# Designing a minibinder for an Aerococcaceae HTH cro/C1-type domain-containing protein

The target is an HTH cro/C1-type domain-containing protein from Aerococcaceae.

Target sequence: MSVVSRLRKYKGMTQTDMANHLGISLQAYWKKEKGLTPFSDREKVVVRNFFNDEFPGITIDDIFFNDKVPKVEYINSD

Starting minibinder: SGYKELISILEAYLKGEISYEELVSKVYEIFLRALAEAEVEVEEEEVENFEFVYDQVADPEEFTEETQKAILEMLKRELAKEEAAAQ

Here is the predicted structure of the unmutated complex.
């Protein structure tokens, strides 16, 4: 499960909710989360900013280039 | 086509004619059938579209009313494209 998927689920959001937030179709979002197409630089910034309120100091690298998230207050990933 | 079949079973679920478990099973069978046929008849894009539908349907946390509507819209668009190409 990708870091984006874990953070999204922790906040109780569907892929449809995230797609609406990014202004893209559900299918386009699914492809990005599946790893079939990349998130654009703009999309990475929007996603990072969206999660920053719950995870202060979270970086683009934390979400998109690291398969671990710091701190226990979000998804219990084991 | 697989799109017609998916639209039919999703609409049956929405009408209460089949259970959620039955819906998940039928969608999975359509996806597996497309995978088995992909090397001969079914386009890679169509297999990907069926995987997308299965991923949304099989996860009850994703499968909200808004997601159901989005899936139906996508399937109807794909069916219309397929029918236009077959003219």
């Amino acid at each position: 499960m990708s870091v984006v998927s874990r953070l999204r689920k922790y906040k109780g959001m569907t892929q449809t909710d995230m797609a609406n937030h990014l202004g893209i179709s559900l299918q386009a979002y699914w492809k990005k989360e599946k790893g079939l197409t990349p998130f654009s630089d703009r999309e990475k910034v929007v996603v990072r900013n969206f999660f920053n309120d719950e995870f202060p100091g979270i970086t683009i690298d934390d979400i998109f280039f690291n398969d671990k998230v710091p701190k226990v207050e979000y998804i219990n990933s084991d | 086509s697989g799109y017609k079949e998916l639209i039919s079973i999703l609409e049956a679920y929405l009408k209460g004619e089949i259970s959620y478990e039955e819906l998940v099973s039928k969608v999975y069978e359509i996806f597996l059938r497309a995978l088995a046929e992909a090397e001969v008849e079914v386009e890679e894009e169509e297999v990907e579209n069926f995987e997308f539908v299965y991923d949304q349907v099989a996860d009850p946390e994703e499968f909200t009313e808004e997601t159901q509507k989005a899936i139906l819209e996508m399937l109807k668009r794909e069916l219309a494209k397929e029918e236009a190409a077959a003219q």

All structures and effects described here come from a structural model, so they are plausible predictions that no experiment has checked.

## 1. What does L6I do?

The binder's L6 lies in its first helix and has no lasting contact with the target. Compared with the starting design, this variant is predicted to strengthen binding. I6 makes no lasting contact either, so the interface does not explain the gain. The variant becomes the best design so far, the basis and comparison for what follows.

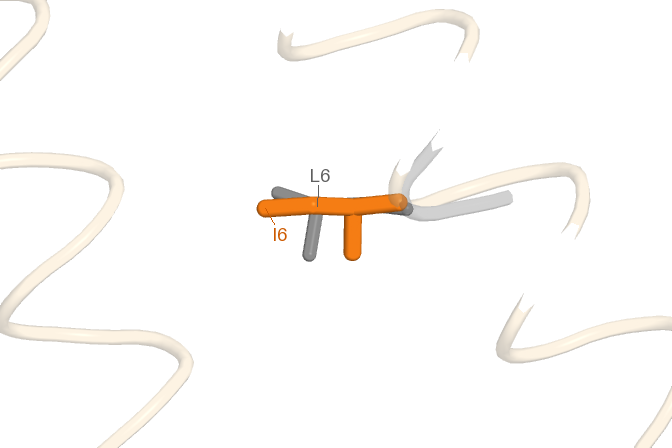
L6I, with no target residue close enough to draw; close-ups show old side chains in gray, new ones in orange and target residues in blue. The close-ups each come from a single predicted structure, whose polar contacts are dashed; the text follows the consensus of the predictions, so the two can differ.

## 2. How does E66Q affect binding?

E66, in the binder's fourth helix, rests against target T16, hydrogen-bonds to N20 and sits near the like-charged D17. Predicted binding is essentially unchanged. Q66 keeps the T16 contact but loses both the charge repulsion and the hydrogen bond, which may cancel out. The mutation is not kept.

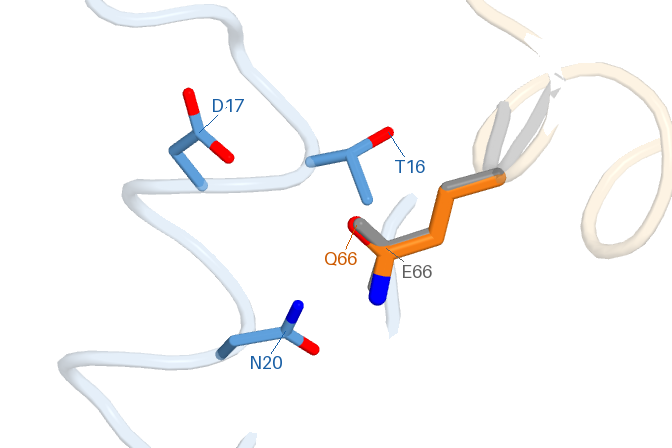
E66Q beside target T16, D17 and N20.

## 3. What happens with E51Q and E62Q?

E51, in the binder's third helix, lies against target W30 and forms a salt bridge with K34. The binder's loop residue E62 pairs with target R8, touches T14 and Q15, and hydrogen-bonds to the Q15 backbone.

The predicted effect is negative. The glutamines keep the other contacts, and Q62 adds a hydrogen bond to target T16, but both salt bridges disappear. Similar shape apparently cannot replace the lost charge, so both mutations are dropped.

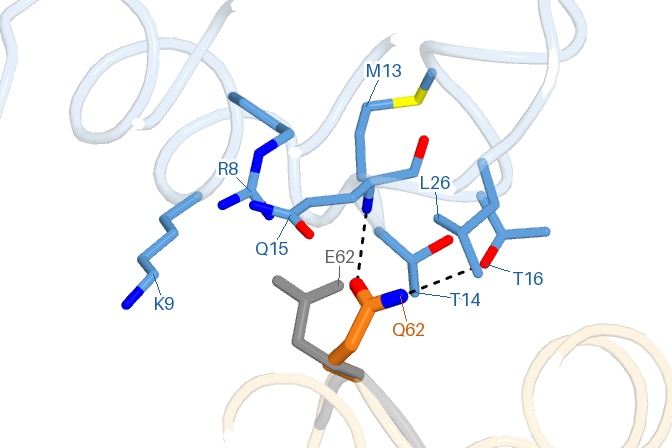
E62Q among target residues including R8, T14, Q15 and T16.

## 4. What follows from E51L and Q56L?

Both sit in the binder's third helix, where E51 meets target W30 and K34, and Q56 hydrogen-bonds to target Q15 and touches L26. The pair is predicted to weaken binding and is set aside. The leucines still reach W30 and L26 but cannot bond to K34 or Q15, and binder D59 loses its salt bridge with target K9. Nonpolar contact alone seems insufficient here.

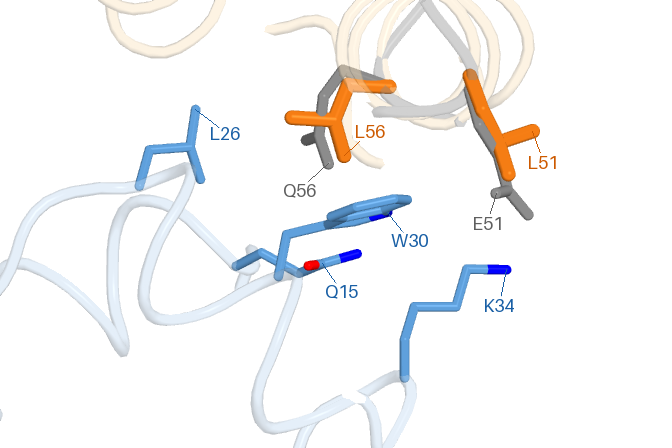
Q56L and E51L with target Q15, L26, W30 and K34.

## 5. How do E48Q and M74R fare?

The binder's third-helix E48 leans on target W30 and L36 and pairs with K31, while its fourth-helix M74 touches target Q27. This variant is expected to be a much weaker binder and is not kept. R74 hydrogen-bonds to Q27, but Q48 only grazes its former partners. Losing an acid and adding a base may both be unfavorable near this lysine-rich surface.

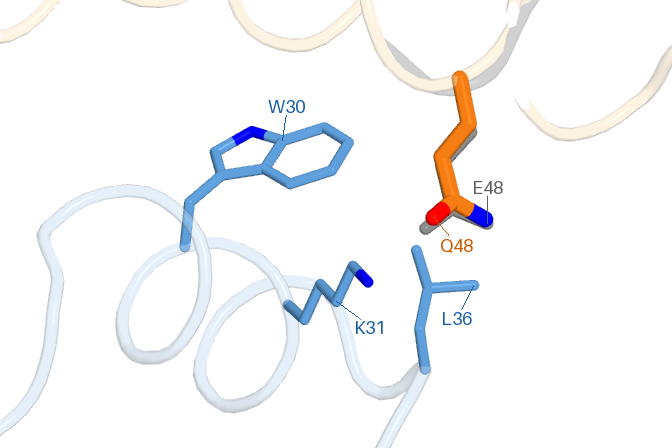
E48Q near target W30, K31 and L36.

## 6. What do F52Q, Q56G, E62R and E66H do together?

The binder's third-helix F52 nestles against target L26, Q27 and W30. Binder Q56 bonds to target Q15, E62 to R8 and E66 to N20. The predicted effect is strongly negative, and the model cannot place the binder reliably. Removing a hydrophobic anchor and reversing a charge are both plausible causes, but this variant cannot separate them. None of the mutations is kept.

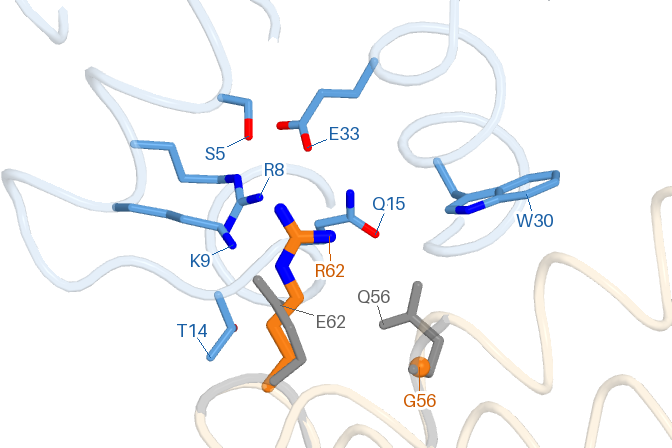
E62R and Q56G overlaid on the earlier pose, near target R8, Q15 and W30.

## 7. What is the effect of E48W, D55E, E62Q and T67F?

The binder's E48 and E62 pair with target K31 and R8. Its third-helix D55 touches and hydrogen-bonds to target W30 and pairs with K34, and its fourth-helix T67 hydrogen-bonds to target T16. The set is predicted to weaken binding greatly and is discarded. No dependable binding position emerges, perhaps because charges are removed and bulky rings replace polar side chains.

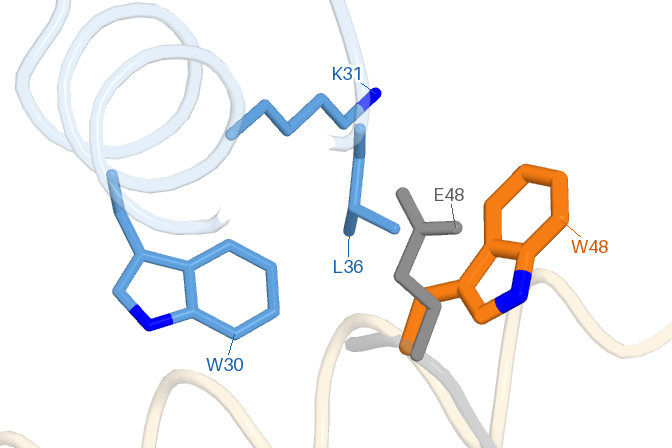
E48W overlaid on the earlier pose, beside target W30, K31 and L36.

## 8. What does E62R do alone?

The binder's E62 sits by target T14 and Q15, forming its salt bridge with R8. A much weaker binder is expected, and the model no longer settles on a placement. Arginine would put positive charge beside target R8, likely turning attraction into repulsion. This mutation alone could account for the result of variant 6, and E62 stays.

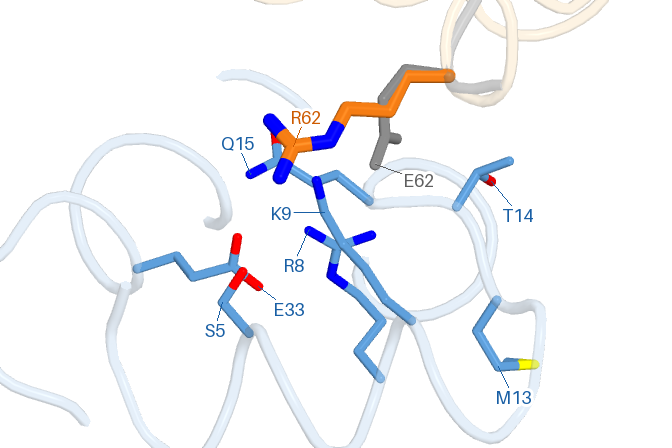
E62R overlaid on the earlier pose, near target R8, K9, T14 and Q15.

## 9. How does the binder respond to N49G and D59E?

The binder's third-helix N49 hydrogen-bonds to target Q27, and its loop residue D59 pairs with target K9. The predicted effect is large and negative, so neither mutation is kept. G49 hardly reaches Q27, E59 has no lasting partner despite its charge, and binder E62 loses some contact with target Q15. Glycine may also loosen the helix, though either mutation could be responsible.

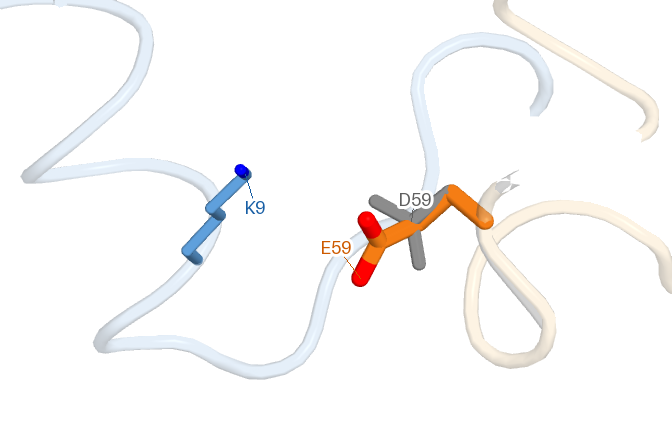
D59E with target K9.

## 10. What comes of E51D, D55N, D59S and E62K?

All of these binder acids form salt bridges: E51 and D55 with target K34, D59 with K9, and E62 with R8. The variant is predicted to weaken binding sharply and is dropped. Its position on the target is uncertain. Shortening, neutralizing and reversing these acids probably undoes the charge match.

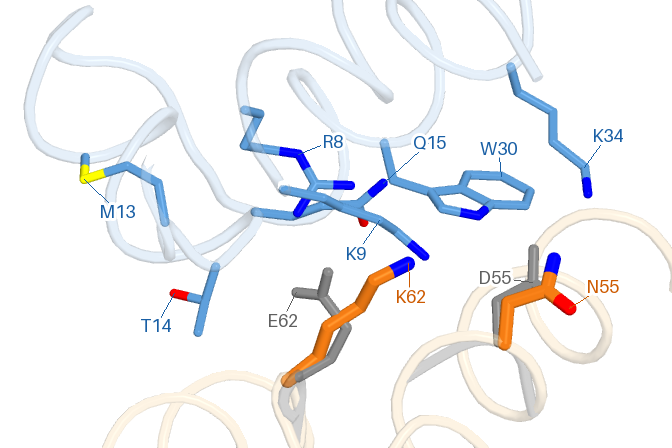
E62K and D55N overlaid on the earlier pose, near target R8, W30 and K34.

## 11. What do F52L and Q56H change?

The binder's F52 lies against target L26, Q27 and W30, while Q56 touches target L26 and hydrogen-bonds to Q15. The predicted effect is positive, and this variant becomes the best design so far.

L52 keeps the same partners, and H56 retains the Q15 bond while contacting W30 in place of L26. Binder E51 now also lies against target K34, and binder E78 bonds to Q27. In exchange, binder E48 loses its K31 salt bridge, and D55 and E62 fit less closely against W30 and Q15. Preserving hydrophobic character at 52 and hydrogen bonding at 56 probably allows this rearrangement, though neither mutation can take sole credit.

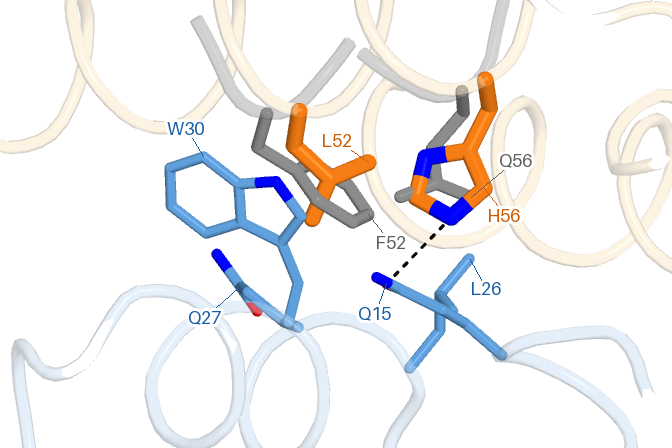
F52L and Q56H with target Q15, L26, Q27 and W30.

## 12. What happens with E51I?

The binder's E51 now rests against target W30 and K34 and forms a salt bridge with the latter. This variant is expected to be a far weaker binder, so E51 stays. I51 touches only W30, and the bridge from binder D59 to target K9 also goes. As in variants 3 and 4, touching the tryptophan seems inadequate without the charge pair.

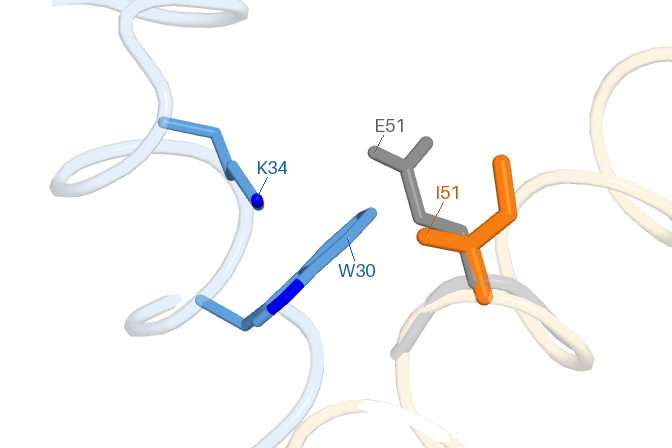
E51I beside target W30 and K34.

## 13. How do D55I, D59I, I71Y and R77K fare?

The binder's D55 bonds to target W30 and K34, and D59 to K9. Its fourth-helix I71 and R77 only brush target L26 and Q27, respectively. The predicted effect is strongly negative, with no trustworthy placement, and the set is dropped. Isoleucine cannot pair with lysine, which is a likely cause, although the other mutations may contribute.

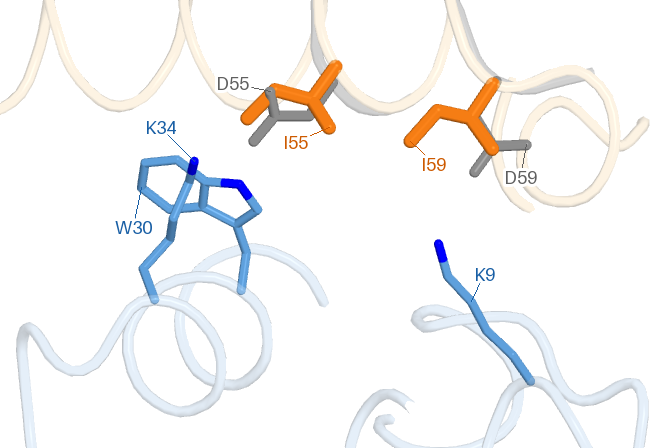
D55I and D59I overlaid on the earlier pose, with target K9, W30 and K34.

## 14. What follows from E51A, D59W, E66Q and E78D?

The binder's E51 and D59 pair with target K34 and K9, while its fourth-helix E66 and E78 hydrogen-bond to target N20 and Q27. Together the mutations are predicted to weaken binding severely, and none is kept. The model finds no convincing arrangement. Since E66Q alone makes little difference in variant 2, suspicion falls mainly on removing the lysines' partners.

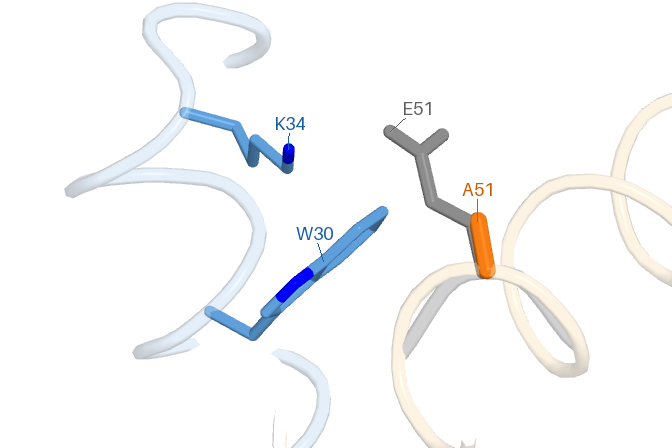
E51A overlaid on the earlier pose, beside target W30 and K34.

## 15. What do L52F and M74F do?

The binder's L52 contacts target L26, Q27 and W30, and its M74 contacts Q27. A much weaker binder is expected, so the variant is set aside. Both phenylalanines keep these partners, and binder D55 and E62 move against target W30 and Q15. However, binder D59 loses its bridge to K9, E78 its bond to Q27, and E51 its close fit against K34. The larger rings may disturb neighboring contacts in this setting.

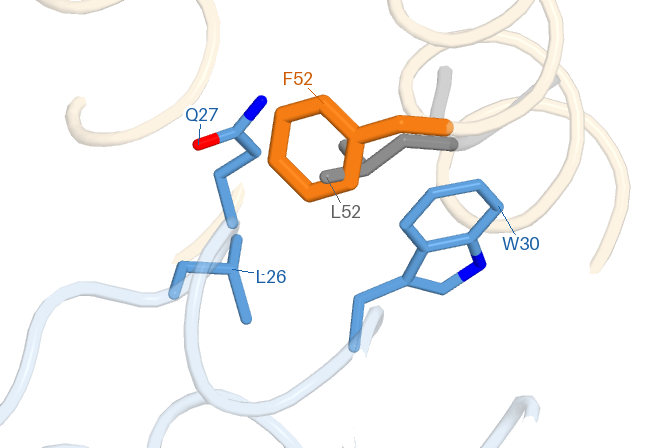
L52F with target L26, Q27 and W30.

## 16. What is the effect of V40T, L52F, H56Q and M74F?

The binder's V40 sits in a loop with no lasting target contact. Its L52 touches target L26, Q27 and W30, H56 bonds to Q15 and touches W30, and M74 meets Q27. This combination is predicted to strengthen binding and becomes the best design so far.

F52 and F74 keep those partners, Q56 bonds to Q15 and touches L26, and T40 still has no lasting contact. Binder E48 regains its bridge to target K31 and D55 its fit against W30, while E51's close fit against K34 and E78's bond to Q27 are lost. Only T40 and Q56 distinguish this from variant 15, so one or both make the difference. Perhaps F52 fits better beside glutamine than histidine.

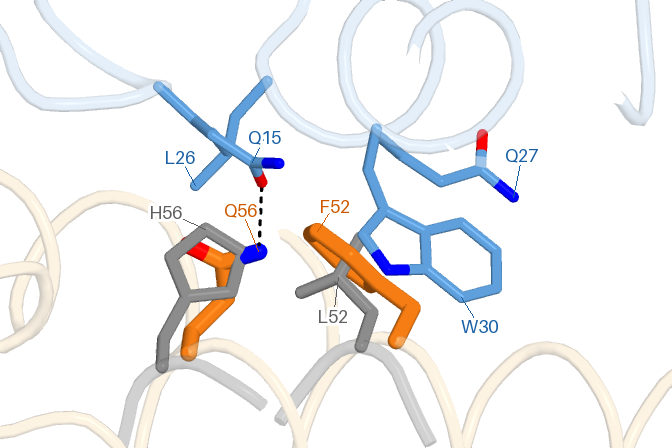
L52F and H56Q with target Q15, L26, Q27 and W30.

## 17. How do F52T and E66Y affect binding?

The binder's F52 covers target L26, Q27 and W30, while E66 meets T16 and N20. The predicted effect is heavily negative, and the pair is dropped. The binder's placement becomes uncertain. Threonine is probably too small and polar for this patch, though the bulk of Y66 may also matter.

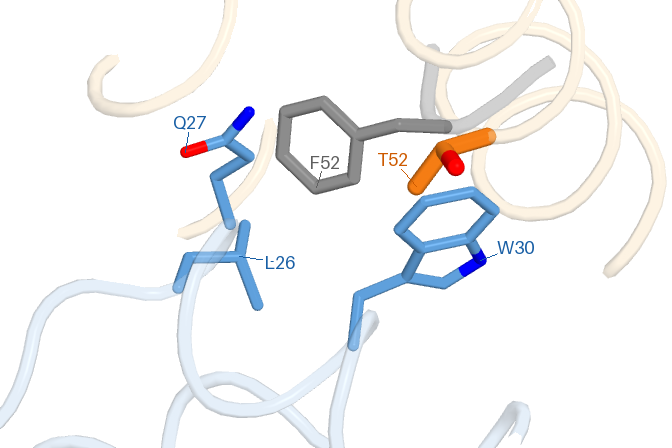
F52T overlaid on the earlier pose, with target L26, Q27 and W30.

## 18. What happens with E48R, E51N, D59E and E66R?

The binder's E48, E51 and D59 pair with target K31, K34 and K9, respectively, and E66 sits near target D17. The variant is predicted to weaken binding greatly and is not kept. R66 forms a salt bridge with D17, and E59 holds on to K9, but R48 and N51 only skim the W30 region. The new charge pair apparently cannot offset losing those with K31 and K34.

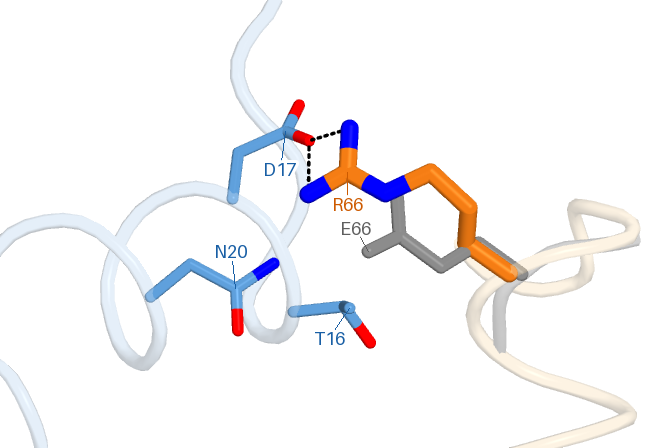
E66R beside target T16, D17 and N20.

## 19. What do Q56I and E62S change?

The binder's Q56 bonds to target Q15 and touches L26, while E62 engages R8, T14 and the Q15 backbone. This variant is expected to be a far weaker binder and is discarded. The binder shifts: I56 touches only L26, S62 has no lasting contact, and D59 separates from target K9. The links to R8 and Q15 likely help hold this end in position.

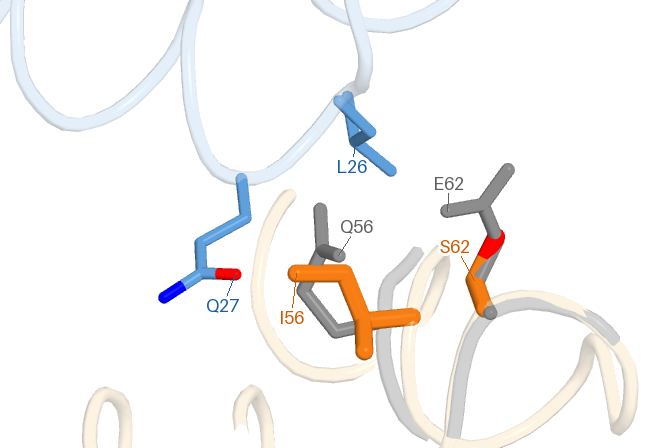
Q56I and E62S near target L26 and Q27, with the earlier binder overlaid on the new pose.

## The resulting design

Variant 16 is the best overall. It differs from the start by L6I, V40T and M74F, and is expected to be a much stronger binder, with a confidently modeled interface. Only F74 has a lasting target contact among these, so contacts explain little of the gain.

Final sequence: SGYKEIISILEAYLKGEISYEELVSKVYEIFLRALAEAETEVEEEEVENFEFVYDQVADPEEFTEETQKAILEFLKRELAKEEAAAQ

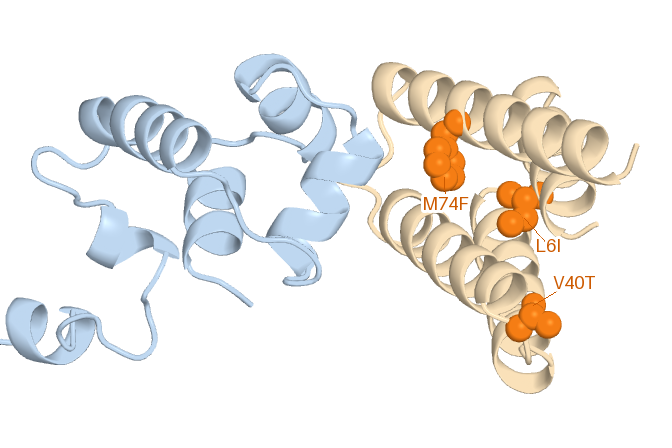
The final complex, with the target pale blue, the binder pale orange and side chains that differ from the start as orange spheres.

## What this target wants from a binder

The predictions favor a hydrophobic center surrounded by acids. Binder position 52 suits phenylalanine or leucine, depending on its neighbors, against target L26, Q27 and W30. Around it, binder E48 pairs with target K31, E51 and D55 with K34, D59 with K9, and E62 with R8. The evidence is clearest for E51 and E62, each tested alone.

The predictions also favor a hydrogen-bonding side chain at binder position 56, glutamine or histidine, for target Q15. Binder N49 and T67 supply bonds to target Q27 and T16, though neither is tested alone. Position 66 tolerates glutamine, and position 74 accepts methionine or, in a suitable setting, phenylalanine.

Predicted binding suffers in variants that neutralize or reverse the salt-bridging acids, put a polar residue at 52, or remove hydrogen bonding at 56. Above all, the predictions favor avoiding positive charge opposite target R8 and keeping the salt bridges to target K34.